# A Minibinder at a Tryptophan Site of an Actinomycete ATPase

A tryptophan, set in a loop between an alanine and a lysine, was the most distinctive residue of this site on an ATPase from Actinomycetes. Neighboring loops and a helix added both nonpolar and acidic side chains.

Target sequence: MTMQAADTTVRATVMVDAPQERAFAVFTDGIDGWWPREHTIGEAELKEMVLEPKAGGRAYGIGVDGSESDWGRVLAFDRPNRIVVSWDITLAWKHELDHAKASEFEVRFIAEGPDRTRVELEHRHLERHGDGWEEMRAAVGSPNGWQAGLELFAAAAAA

Starting minibinder, 86 residues: SKEEKAEEAYEKDSVEAYKKVFEEFAKDIKEKLEKKKKEDPEKYKEIKKKFLELQDDAKHAKKFKGDIKKHIYRSLVARSLNLLNQ

Predicted complex (target, then binder):
């Protein structure tokens, strides 16, 4: 493993007090219930966050004005174990039309008991965003990035 | 130097510092484009396209607040410096 490979990936883990199936469902079907309203690439305030539950599905926000803002595509959907979603977001936080410049994140749901699930996130290929890509790594890897998001998710799943 | 100005902004780590440096580098890129138009028209087209993207991204950054706005401007400093070095 090289230093460059380690530098292009962000990892986060949370323990969830819920069965695997529920943790997966809250992450995917229930994404609107925990996704922060301020985290949207759309012009309007976020009304609803949607993650379509199938390979090839859309990941998008719906603004209060009815506009839709795609931010990714579901690349793999293996209920209740695993989902992979592309991160089609530019360094200016716009929708990225060139898929070759998209990073991706994988979320694995590992049962550790009937009411406990370990959830592991890996956001990889951050270098694909091109010149300045380190700033996307900084954003998603900051305390207010995936770690904060997973903590909100875990709280929602345990409720 | 330009690298020194970028380093000063990174040390301050604020939207205001990054914005100031980006604006200075944008003026330098305009001067570079004037020279490249005569010297190397293919390089001119390449640099101009990237510069227009940076300017559009800076306009778009106005809609954000907090850490996201900072990350956008920090990337603009890095990207404009790289463009100046091409």

All structures and binding effects described here were predicted by computation, and none was measured. The binder faced the target mainly with helices 3 and 4 and the loop joining them. Each mutant was compared with the parent sequence, meaning the best design up to that point.

## The binder's face along the W93 loop

H60E, in binder helix 3, was expected to reduce affinity sharply. The histidine had rested against target K94, and the mutant could not be placed reliably on the target. Glutamate might seem a natural partner for lysine, but binder D56 and D57 already formed salt bridges with K94, so a third acid may have concentrated too much negative charge.

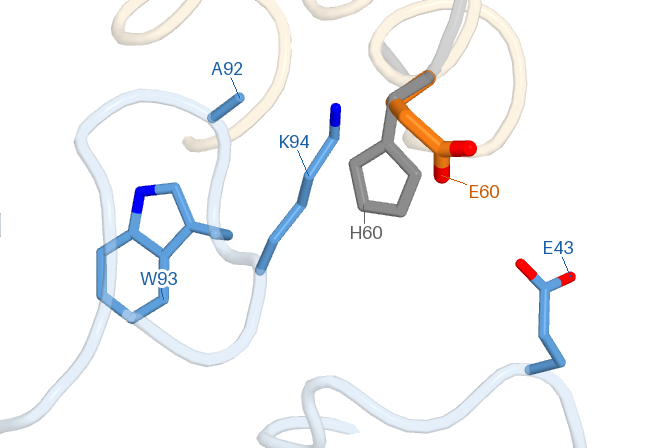
H60E laid onto the parent's pose near target E43, A92, W93 and K94, with the old side chain gray, the new one orange and target residues blue. Only one of the repeated predictions is pictured each time, with dashes for its possible hydrogen bonds; the text goes by what most predictions agree on, which may be fewer bonds.

S75Q, in helix 4, left predicted affinity about the same and was not kept. Glutamine preserved the serine's contact with target E135 and also reached L91. Binder H60 and K63 gained hydrogen bonds while N82 lost its hold on target D131, changes that may have offset each other.

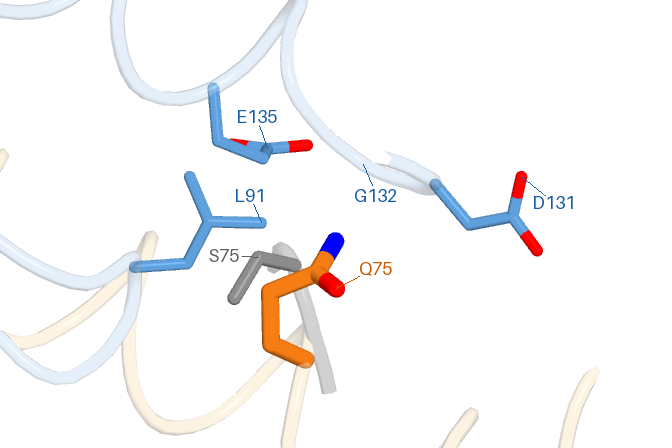
S75Q beside target L91, D131, G132 and E135.

Together, K63R in helix 3 and S75T were expected to reduce affinity. Arginine traded the lysine's hydrogen bonds to the backbone of target I41 and G42 for a salt bridge with E43. Threonine still touched target E135, but binder N82 parted from D131. Neither substitution could be blamed alone.

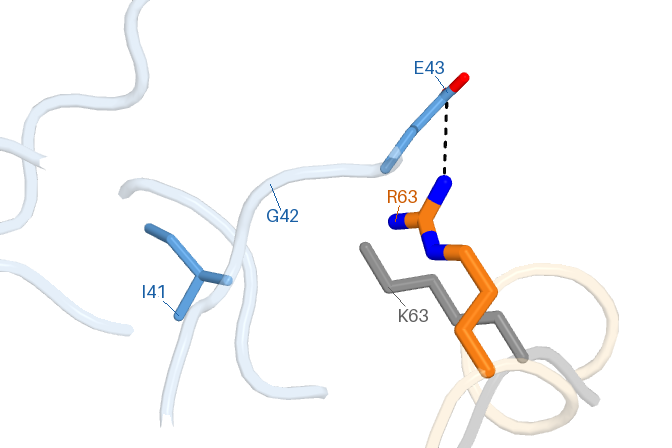
K63R with target I41, G42 and E43.

For I72Y, in helix 4, a large reduction in affinity was expected. Isoleucine had fitted against target A92 and W93, and no dependable binding arrangement emerged with tyrosine. Its larger ring and polar hydroxyl probably suited this close nonpolar contact poorly.

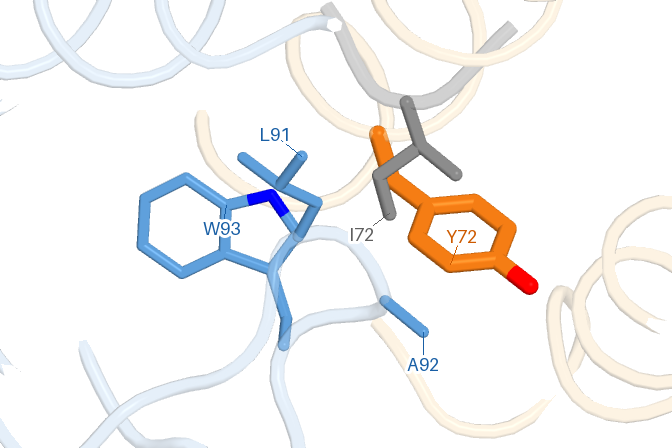
I72Y next to target L91, A92 and W93.

## The scaffold and the acidic patch at D131 and E135

A6L, in binder helix 1, was expected to enhance affinity, and this mutant became the parent sequence. Neither residue made a steady contact with the target, so the contacts did not explain the gain. Leucine may have improved packing within the binder.

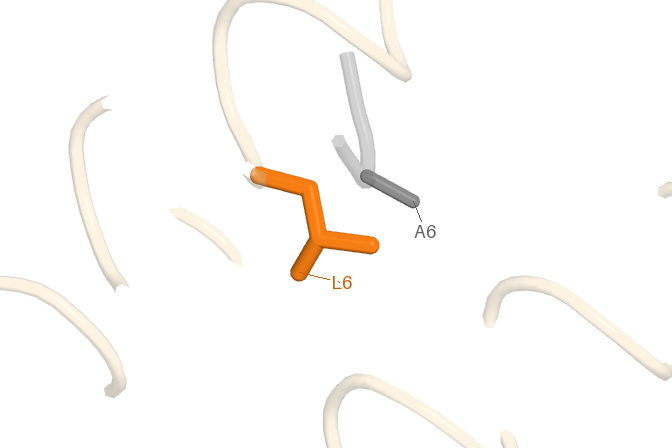
A6L, with no target residue near enough to be drawn.

With N82I, toward the end of helix 4, predicted affinity was enhanced again, and the substitution was carried forward. Isoleucine gave up the asparagine's hydrogen bond to target D131 but still lay against that residue. Binder S75 gained a hydrogen bond to the backbone of target L91, A78 met target E135, and R79 moved from D131 to L91, while K63 lost its bond to target G42. Better seating of helix 4 may have outweighed the lost bonds.

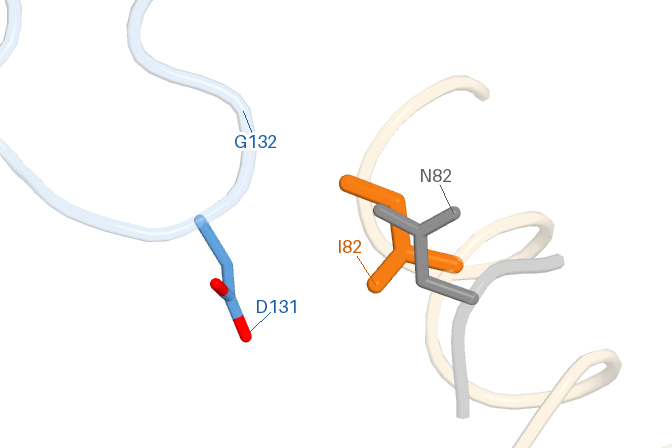
N82I alongside target D131 and G132.

R74V, in the same helix, was expected to reduce affinity. Valine still touched target E135 but could not replace the arginine's salt bridge, and the new contacts of binder S75, A78 and R79 disappeared. Hydrogen bonds gained by binder K63 and H71 apparently did not compensate.

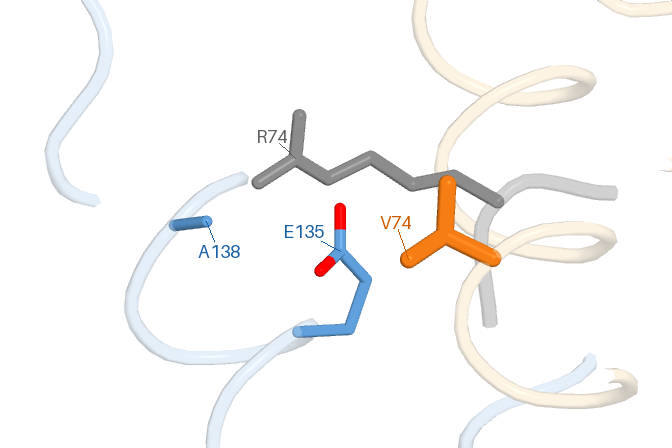
R74V near target E135 and A138.

## The connecting loop and helix 4

The pairing of I29V in helix 2 with F64M in the connecting loop was expected to enhance affinity, and both entered the parent sequence. Position 29 had no steady target contact before or after. Phenylalanine had by now settled against target I41, whereas methionine reached both I41 and E43. Binder I68, H71 and S75 added packing with target T40, W93 and L91, respectively. The flexible methionine plausibly allowed a closer fit, although its effect was not separated from that of V29.

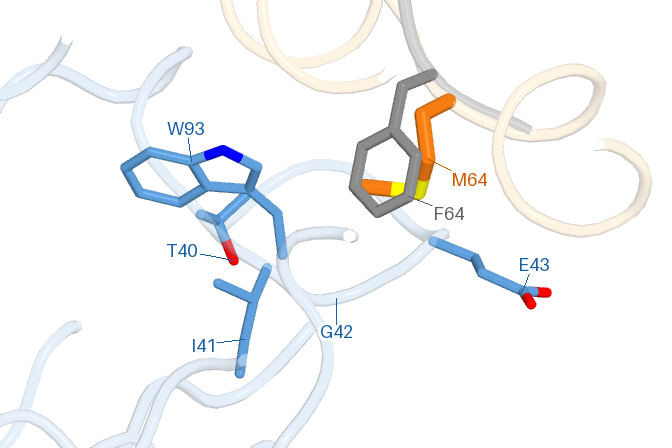
F64M among target T40, I41, G42, E43 and W93.

S75K brought a steep reduction in expected affinity. Serine had sat against target L91 and E135, hydrogen bonding to the L91 backbone, and the mutant gave no trustworthy complex. Size alone was an unlikely cause, since an earlier parent had tolerated glutamine. A charged amine may have been costly to bury here, even near E135.

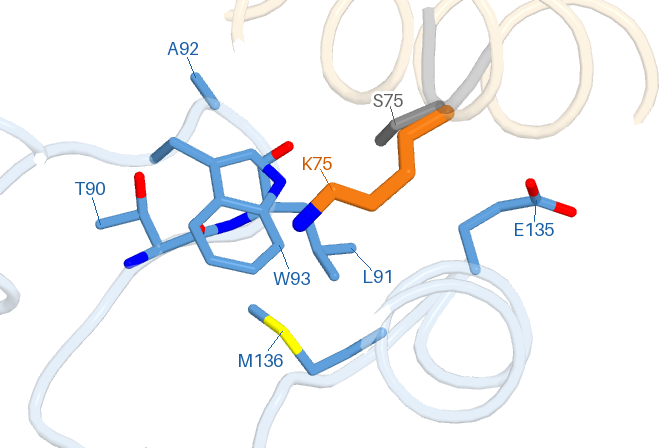
S75K laid onto the parent's pose, with target L91, A92, W93, E135 and M136.

Little change in affinity was expected from D67G, at the start of helix 4, and the parent sequence stood. Glycine lost the aspartate's hydrogen bond to target N144, and binder I68 slipped away from target H39 and T40. These contacts therefore seemed dispensable.

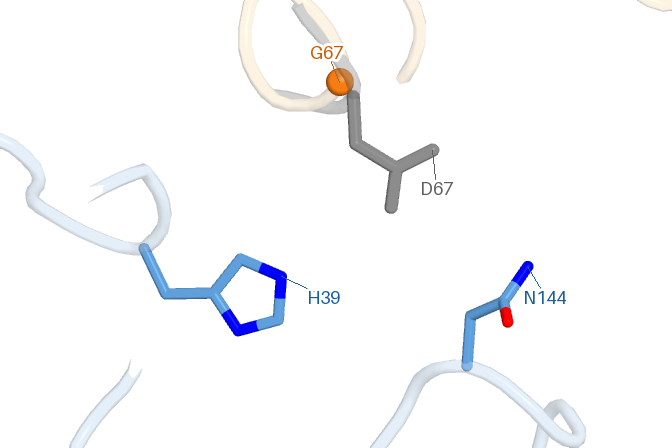
D67G with target H39 and N144.

Combining D57T in helix 3 with S75K was expected to reduce affinity greatly. The aspartate had touched target A92 and paired with K94, the serine had bonded to target L91, and the mutant found no convincing position on the target. Because S75K alone had already been so damaging, little could be learned about D57T.

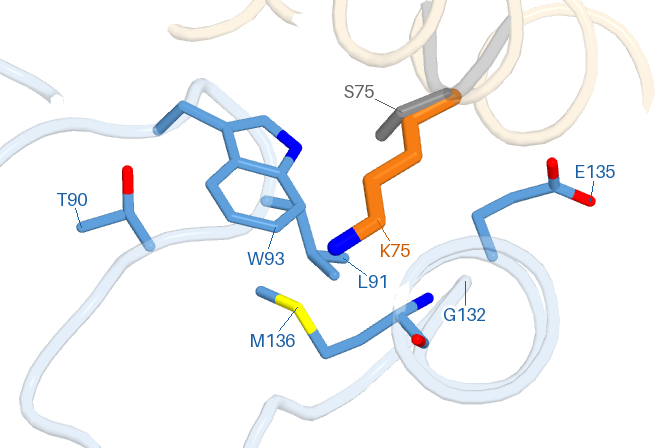
S75K from the double mutant, laid onto the parent's pose near target L91, W93, G132 and E135.

Q86L, at the binder's C terminus, was expected to leave affinity essentially unchanged and was not retained. Glutamine had only grazed target D131, and leucine made no lasting contact. Binder I68 again lost target H39 and T40 at no evident cost.

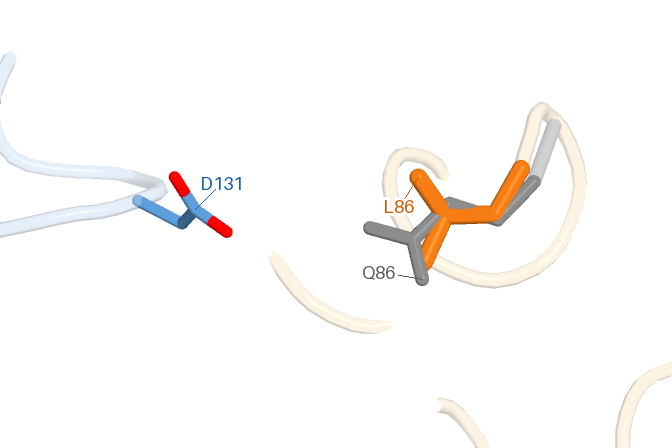
Q86L and target D131.

M64F with I82N, which restored two starting residues, was expected to reduce affinity severely. Phenylalanine leaned on target W93 in place of I41 and E43, and asparagine scarcely reached D131. Binder H60 lost a hydrogen bond to the backbone of target A92, I68 lost target T40, and H71 exchanged target W93 for A138. The size of the drop, with V29 still present, hinted that M64 mattered alongside I82, without isolating it.

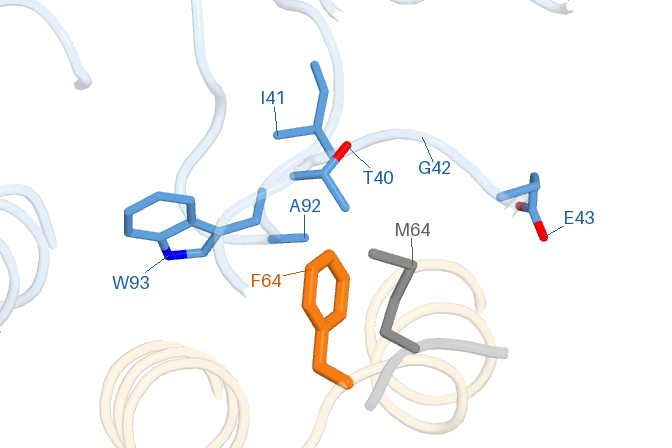
M64F amid target T40, I41, G42, E43, A92 and W93.

## Helix 4 from target D131 to the H39 loop

Predicted affinity fell with I82T. Threonine is branched like isoleucine but smaller and polar, and it did not maintain the contact with target D131. Taken with the asparagine comparison, this suggested that nonpolar bulk served this position better than a hydrogen bonding group, even beside an acid.

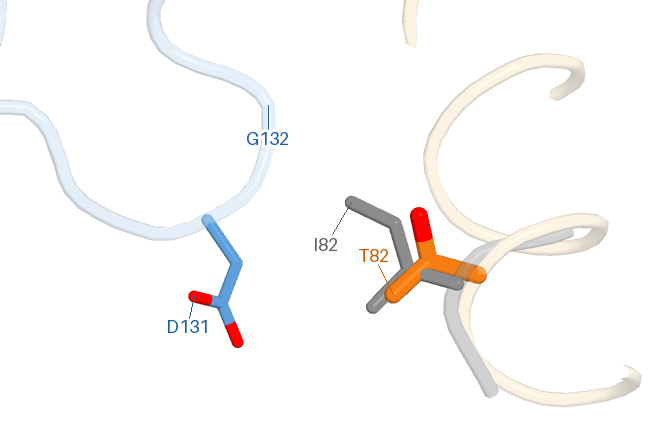
I82T near target D131 and G132.

Y10F in helix 1 and R74E were jointly expected to reduce affinity by a wide margin. Position 10 lost only a glancing contact with target E135, whereas position 74 replaced a salt bridge with a like charge close to that glutamate. Binder S75 and I68 also lost packing. Repulsion was the likeliest cause, in line with the cost of R74V, though Y10F was not tested alone.

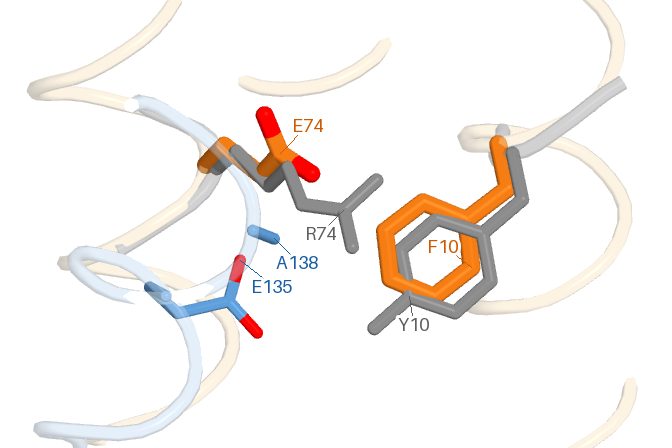
R74E and Y10F with target E135 and A138.

The mutant carrying S75L and R79I was expected to lose much affinity. Both original residues had rested on target L91, and no reliable complex was obtained after their replacement. Leucine lacks the serine's hydrogen bonding hydroxyl and isoleucine lacks the arginine's reach, so either could have contributed.

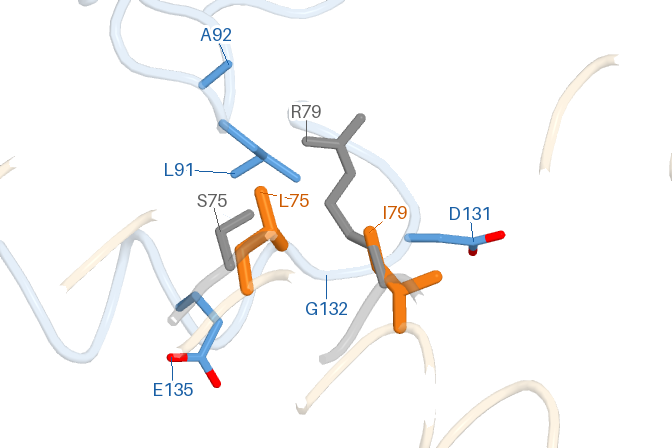
S75L and R79I beside target L91, A92, D131, G132 and E135.

K50R in helix 3, made with I68M in helix 4, was expected to reduce affinity. Arginine kept the lysine's salt bridge to target D131, while methionine retained target H39 and W93 but lost T40. Other mutants had lost that contact harmlessly, so the contacts left this result unexplained.

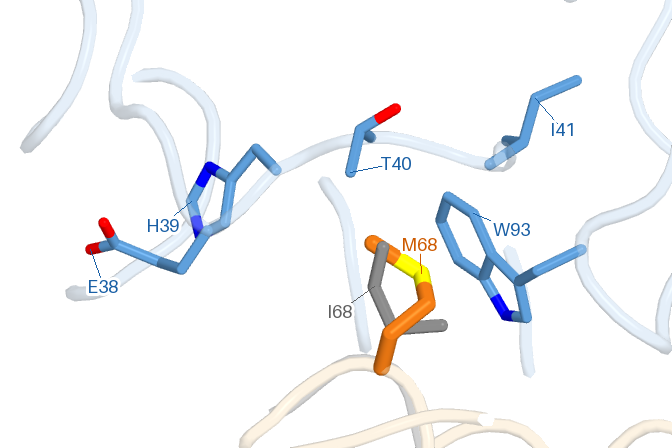
I68M among target E38, H39, T40, I41 and W93.

## The interface as a whole

The best design carried A6L, I29V, F64M and N82I. Together they were expected to enhance affinity greatly over the start, and the interface was modelled with confidence.

Final sequence: SKEEKLEEAYEKDSVEAYKKVFEEFAKDVKEKLEKKKKEDPEKYKEIKKKFLELQDDAKHAKKMKGDIKKHIYRSLVARSLILLNQ

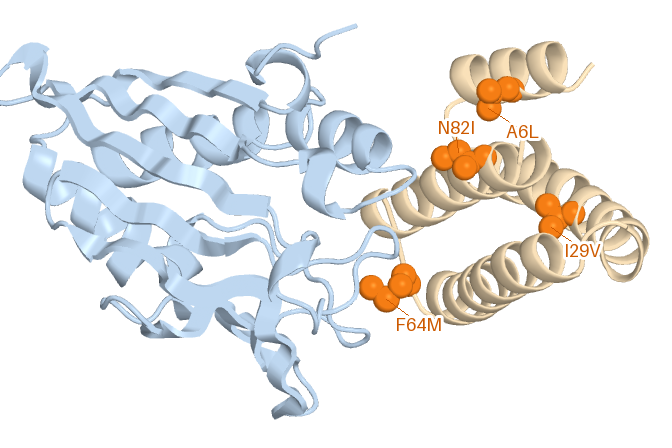
The final complex, with the target pale blue, the binder pale orange and side chains that differ from the start as orange spheres.

The predictions favored a binder that covered target W93 with I68, H71 and I72 and met the surrounding charges with opposite ones. Binder D56 and D57 paired with target K94, with H60 packed alongside, while binder K50, K63 and R74 paired with target D131, E43 and E135, respectively. Of these salt bridges, only that of R74 was probed by a single substitution.

They also favored nonpolar isoleucine at binder position 82 and, less certainly, flexible methionine at 64. Position 75 suited an uncharged polar residue, serine or glutamine, and leucine at 6 helped from outside the interface. Positions 67 and 86 tolerated the changes tried. The predictions argued against an acid at 60, a bulky aromatic ring at 72, removal or reversal of the positive charge at 74, lysine at 75 and a small polar side chain at 82.